The target was the KH-like domain of the GTPase Der from Bifidobacterium longum, with this sequence: QRIPTGKLNAFLGKIQAAHPHPLRGGKQPRILFATQASTRPPRFVIFATGFLEHGYRRYIERSLREEFGFEGTPIQISVNIRE

Its site combined a largely hydrophobic strand surface with a neighbouring helix and flanking loops. The starting design was a 68-residue minibinder: NEEEERDELIDRIAELLQRIYAQYERRGASEEEFDRFFRLADRARRAIDQDIGDLERVFAIAERMLAQ

Co-folded model of the target and the binder:
């Protein structure tokens, strides 16, 4: 229901290592820190170094559902960027 | 226990970071302020895997930023 922040960030680090974001203009967007801002629906706020493409956001979403049991649940992801 | 205390501190840091970012957006913080914020966010992530002293330092910095 609510993921401890330490576990959330460790997991997001794992999935980034397994499947890094594609380069964008010679740079690789990276997730710096993530929080779960709400539980109904689960909403995650991500601070990142660049724009996360739609396919990568879906990868994050699928990964979270599979790992933490949100299958069948809408997940909201907000990304705050500093390039 | 120690693991619970660590998790609670990490969650408190996360709350502070969200509040700082919201404040920065509302008041139109400077480029330098946003750069420092994102560096702090990166440091917070790294501190999760390190000793509690690193987390405490991140927490103190976050509190100072929010007070500004």
């Amino acid at each position: 229901q609510r993921i401890p922040t330490g576990k959330l960030n460790a997991f997001l680090g794992k999935i980034q290592a397994a499947h890094p974001h594609p380069l964008r203009g010679g740079k690789q967007p990276r997730i710096l820190f993530a929080t779960q801002a709400s539980t109904r629906p689960p909403r995650f706020v991500i601070f990142a170094t660049g724009f996360l493409e739609h396919g990568y956001r879906r990868y994050i979403e699928r990964s979270l559902r599979e790992e933490f049991g949100f299958e069948g649940t809408p997940i909201q992801i907000s990304v705050n960027i500093r390039e | 226990n120690e693991e619970e205390e660590r998790d609670e501190l990490i969650d408190r840091i996360a709350e502070l970071l969200q509040r700082i970012y919201a404040q920065y957006e509302r008041r139109g913080a400077s480029e330098e302020e946003f750069d420092r914020f994102f560096r702090l966010a990166d440091r917070a992530r790294r501190a999760i895997d390190q000793d509690i002293g690193d987390l405490e330092r991140v927490f103190a910095i976050a509190e100072r930023m929010l007070a500004q």

The target's strands presented L32, F33, T35 and F47, its helix offered T5, G6 and N9, and its loops carried the positively charged R2 and R82. The binder faced this site with its first and second helices. All structures and outcomes here were computed, and none was tested experimentally. Each variant was made from the best design so far, called the incumbent, and compared with it.

The first variant, D to H at position 11 with F to Y at position 37, was far inferior by the score. Binder D11 had hydrogen-bonded to the backbone and side chain of target T5, while binder F37 had rested on target F47. The variant could not be placed reliably, so its contacts offered no explanation.

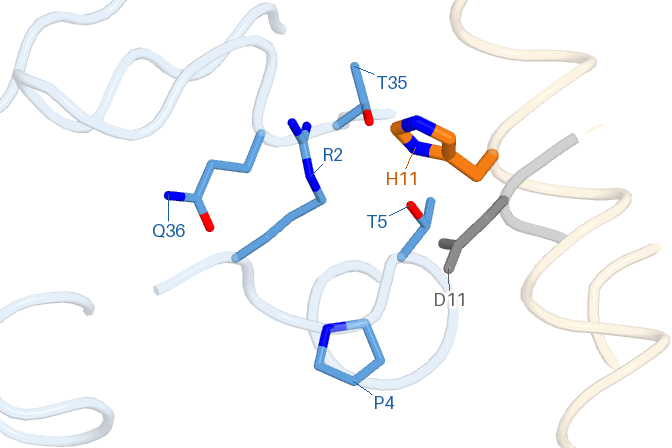
D to H at position 11 near target R2 and T5, with the old side chain gray, the new one orange and target residues blue. Each close-up shows one of several predicted models, with close polar atoms joined by dashes; only those that persist from model to model count as bonds in the text.

Changing F to D at position 37 and F to S at position 38 was predicted to destabilize the complex greatly. In the binder's second helix, both rings had touched target F47, and F38 had also reached target L32, N80, I81 and R82. No dependable binding mode emerged, plausibly because small polar groups could not cover this surface.

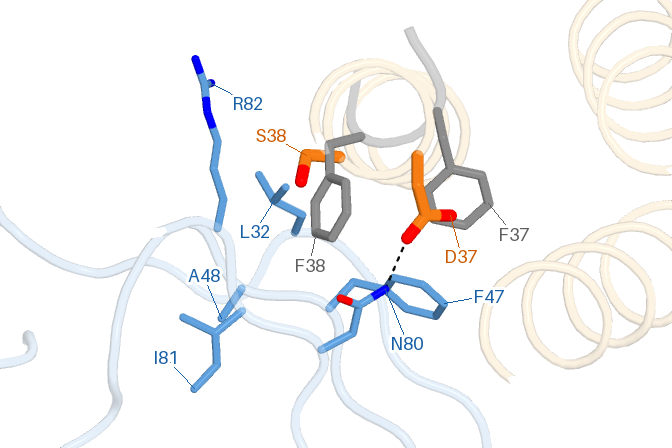
F to D at position 37 and F to S at position 38, with target L32, F47 and R82.

D to P at position 11 with F to L at position 34 scored as inferior. Binder L34 still met target R82, but the proline lost the hydrogen bonds to target T5 and only grazed target G6. Neighbouring binder I10 also lost its contacts, suggesting that proline disturbed the first helix.

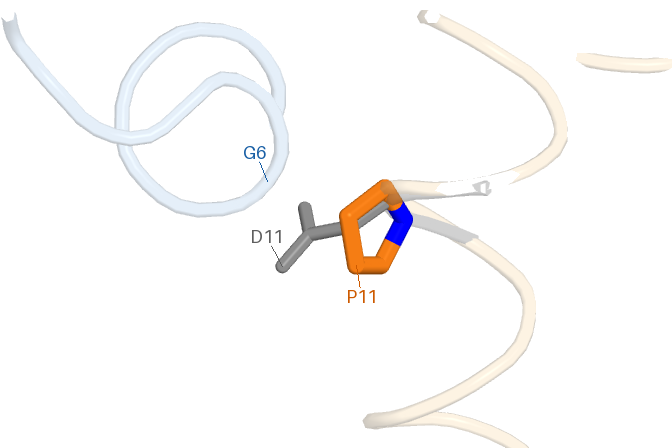
D to P at position 11 beside target G6, with the old binder laid onto the new pose.

A to G at position 14 was predicted to stabilize the complex greatly, and this variant became the incumbent. The alanine had pressed against target T5, F33 and T35, whereas glycine only brushed the latter two, and binder Q18 now reached target A37. Glycine usually costs helix stability, but removing the methyl group may have let the first helix settle more comfortably.

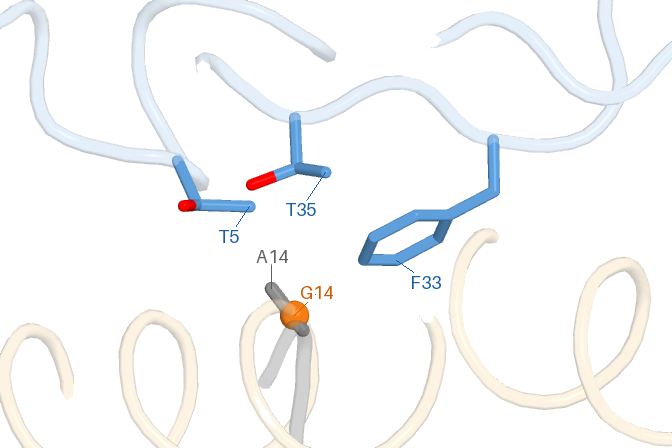
A to G at position 14, with target T5, F33 and T35.

Y to A at position 21 with D to E at position 42 proved far inferior by the score. Binder A21 kept the tyrosine's contact with target F47 but lost target N80, while binder E42 gained a salt bridge to target R30. The new charge pair may have been poor compensation for a missing ring and for hydrogen bonds lost elsewhere.

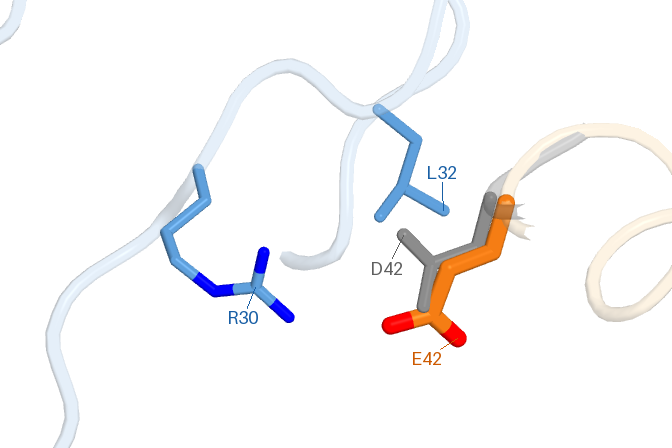
D to E at position 42, with target R30 and L32.

A large destabilization was predicted for F to H at position 38 with A to G at position 44. The more polar histidine retained target L32 and R82 but gave up target F47, N80 and I81, and binder G44 scarcely reached target F33. Both mutations probably thinned the hydrophobic packing.

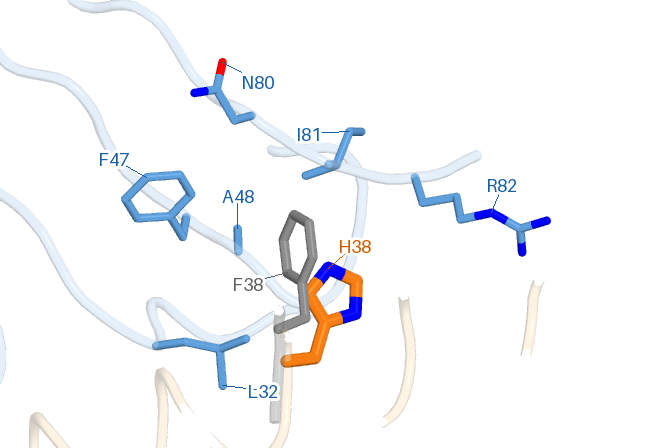
F to H at position 38, with target L32, F47 and R82.

The variant with L to F at position 17 and Y to A at position 21 was far inferior by the score. Binder F17 added target F47 to its contact with target F33, but binder A21 again fell short of target N80. The recurrence cast suspicion on removing the tyrosine, although that mutation had not been tested alone.

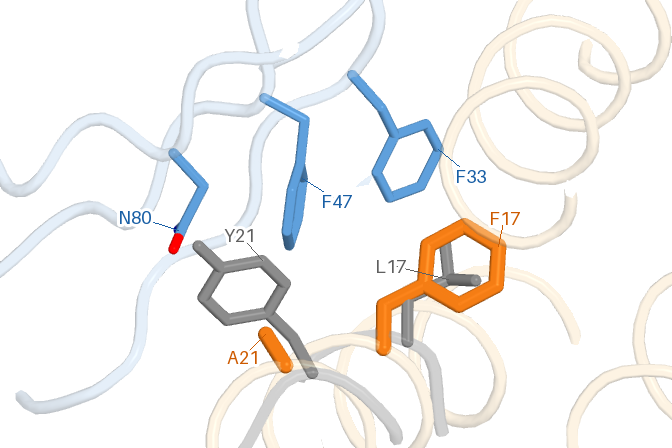
L to F at position 17 and Y to A at position 21, with target F33, F47 and N80.

Combining A to I at position 41 with R to D at position 45 was predicted to destabilize the complex severely. Binder I41 lay against target L32 and F47, where alanine had made little contact, while binder D45 lost the arginine's reach to target N9. Hydrogen bonds to target T35 and R82 also disappeared, perhaps outweighing the added packing.

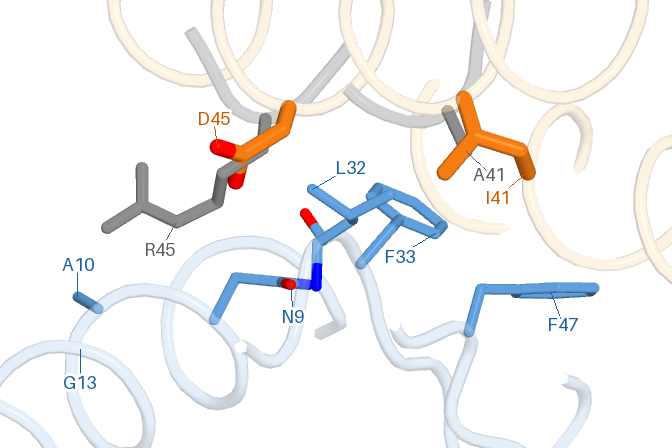
A to I at position 41 and R to D at position 45, with target N9, L32 and F47.

On its own, I to Q at position 48 was far inferior by the score. The isoleucine had sat against G6 and N9 of the target's helix, which glutamine merely skimmed. Glycine leaves a helix surface exposed, and a branched hydrophobic side chain probably covered it better than a flexible amide.

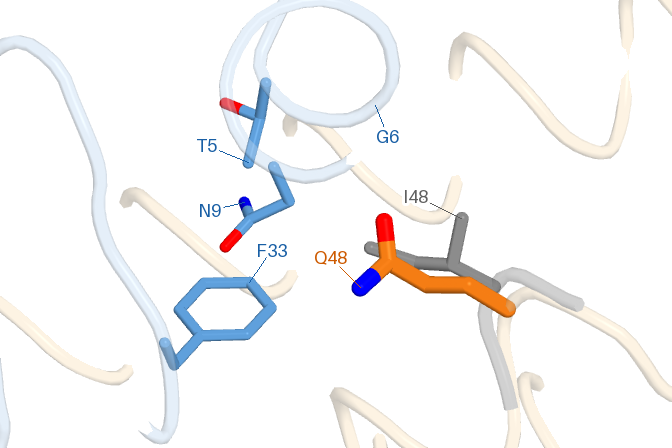
I to Q at position 48, with target G6, N9 and F33.

Q to H at position 18 with R to T at position 45 brought a large predicted destabilization. Binder H18 lost the hydrogen bond to target T35 and the packing against target A37. Binder T45 lost target N9 and hardly met target L32, so both replacements seemed to lack the necessary reach or shape.

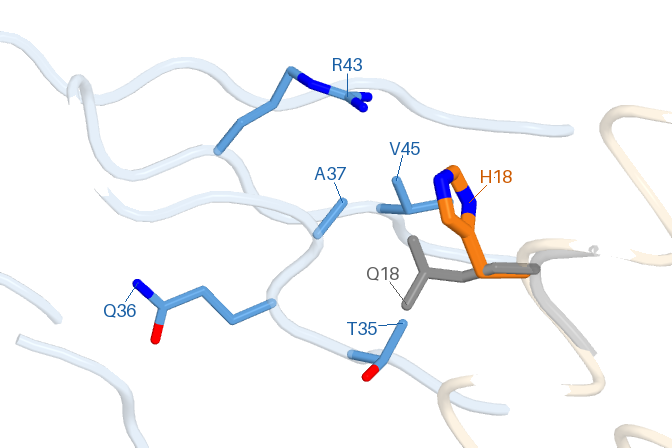
Q to H at position 18, with target T35, A37 and V45.

I to L at position 10 with A to I at position 41 was inferior by the score. Binder L10 traded target G6 for F33, and binder I41 engaged target L32, F33 and F47. However, binder Q18 lost its hydrogen bond and binder F38 lost target N80, so the new packing may have displaced existing contacts.

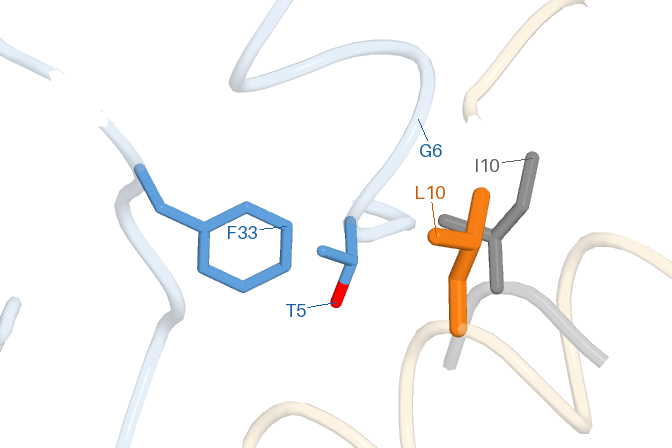
I to L at position 10, with target T5, G6 and F33.

Together, I to M at position 13 and L to M at position 17 were predicted to destabilize the complex greatly. Both methionines touched target F33, a new contact for position 13. The cost may have arisen elsewhere, since binder Q18 lost its hydrogen bond to target T35 and binder I48 left target N9.

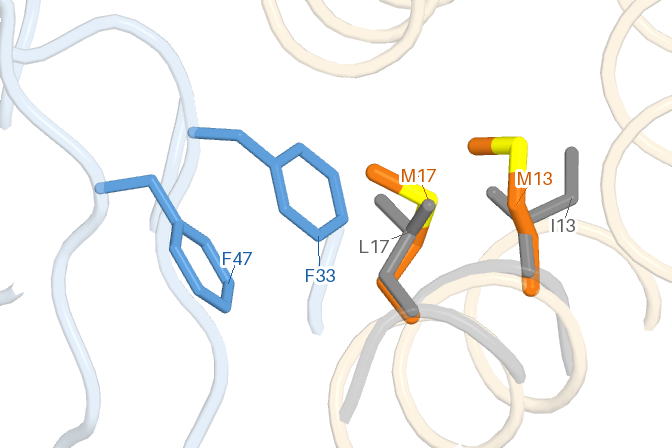
I to M at position 13 and L to M at position 17, with target F33 and F47.

Q to L at position 18 with F to W at position 38 was superior by the score, and both mutations joined G14 in the new incumbent. Binder L18 gave up the hydrogen bond but spread across target T35, A37, V45 and F47, while binder W38 kept the phenylalanine's partners with a larger ring. Better hydrophobic coverage was a likely reason, though neither mutation could be credited separately.

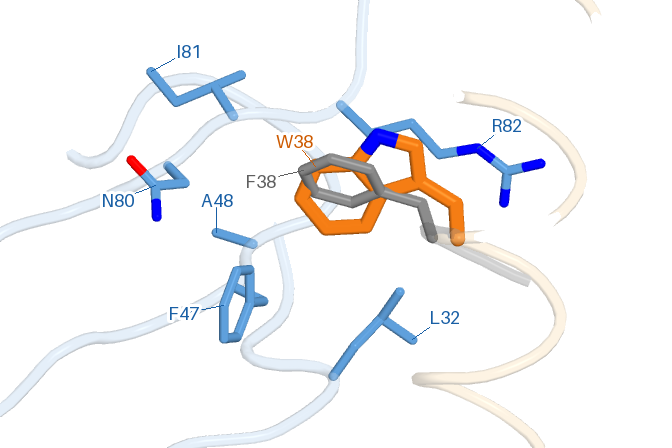
F to W at position 38, with target L32, F47, N80, I81 and R82.

W to F at position 38 with A to V at position 41 left predicted stability about unchanged, so the incumbent stayed. Binder F38 lost target L32, while binder V41 covered target L32, F33 and F47. The valine may have compensated for the smaller ring, or both mutations may have mattered little.

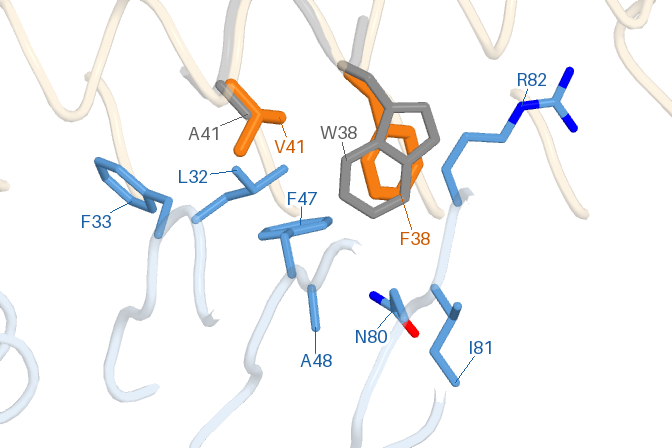
W to F at position 38 and A to V at position 41, with target L32, F33 and F47.

Y to N at position 21 with W to D at position 38 scored as far inferior. Binder N21 hydrogen-bonded to target R82, and binder D38 took over the salt bridge that binder D35 had made to it. These polar links apparently could not replace the rings' packing, which had extended to target N80 and I81.

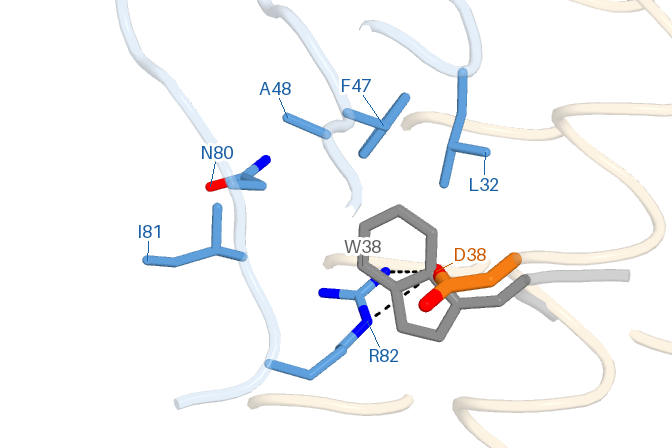
W to D at position 38, with target L32, F47 and R82.

Pairing D to E at position 11 with Y to L at position 21 was predicted to destabilize the complex. Binder E11 preserved the incumbent's salt bridge to target R2 and hydrogen bonds to target T5, and binder L21 still met target F47 and N80. Binder L18 slipped off target F47, but otherwise the contacts explained little.

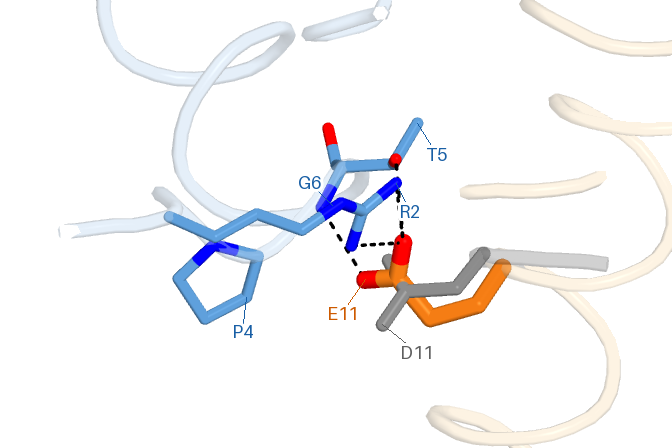
D to E at position 11, with target R2, P4 and T5.

I to N at position 10 was roughly level by the score and was not kept. Asparagine made only glancing contact with target T5 and G6, where isoleucine had rested, suggesting that this packing contributed little.

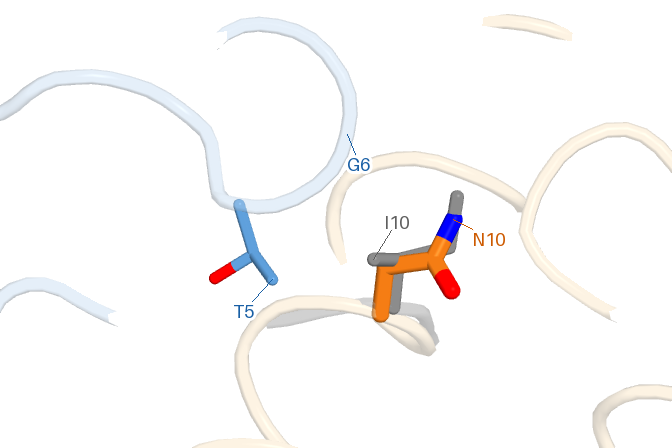
I to N at position 10, with target T5 and G6.

G to E at position 14 was predicted to destabilize the complex sharply. The glutamate lay against target T5 and N9, and the binder shifted, its I10 losing contact and its D11 losing the hydrogen bond to the backbone of target T5. As with alanine, the likely problem was too little room for a side chain.

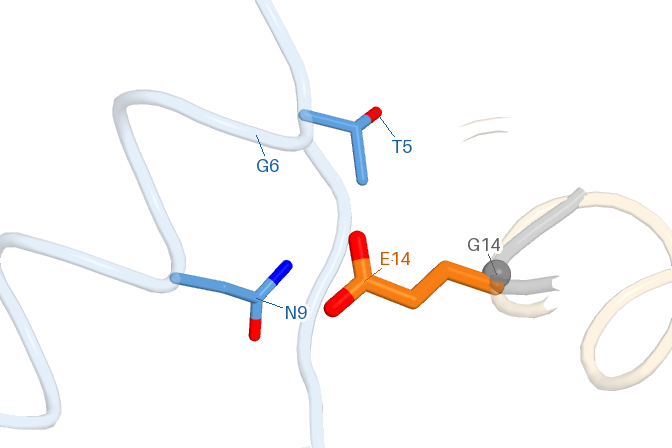
G to E at position 14 near target T5, G6 and N9, with the old binder laid onto the new pose.

The best design, far superior to the start by the score and with a confidently predicted interface, carried A to G at position 14, Q to L at position 18 and F to W at position 38: NEEEERDELIDRIGELLLRIYAQYERRGASEEEFDRFWRLADRARRAIDQDIGDLERVFAIAERMLAQ

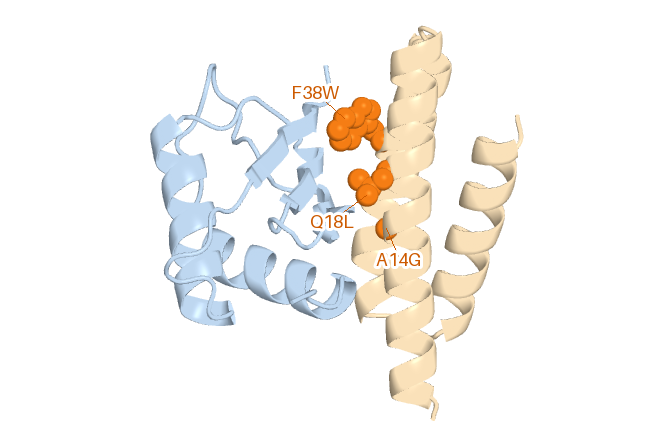
The whole final complex, with the target pale blue, the binder pale orange and side chains that differ from the start as orange spheres.

Overall, the predictions favored a binder with glycine at position 14, the only mutation that helped in isolation, and broad hydrophobic coverage of the target's strands. That coverage came from binder L17, L18, Y21, F37 and an aromatic residue at position 38, either tryptophan or, alongside V41, phenylalanine. Around it, the favored binder kept the branched I48 against target G6 and N9, the long R45 against target N9 and L32, and the acidic D11 and D35 opposite target R2 and R82, respectively. Position 10 tolerated a polar replacement.

The predictions argued against a side chain at binder position 14 and glutamine at position 48. Less certainly, because the evidence came from paired mutations, they disfavored proline at position 11, isoleucine at 41, shorter residues at 45 and small or polar substitutes for the rings at 21 and 38. New salt bridges did not rescue variants that had lost those rings.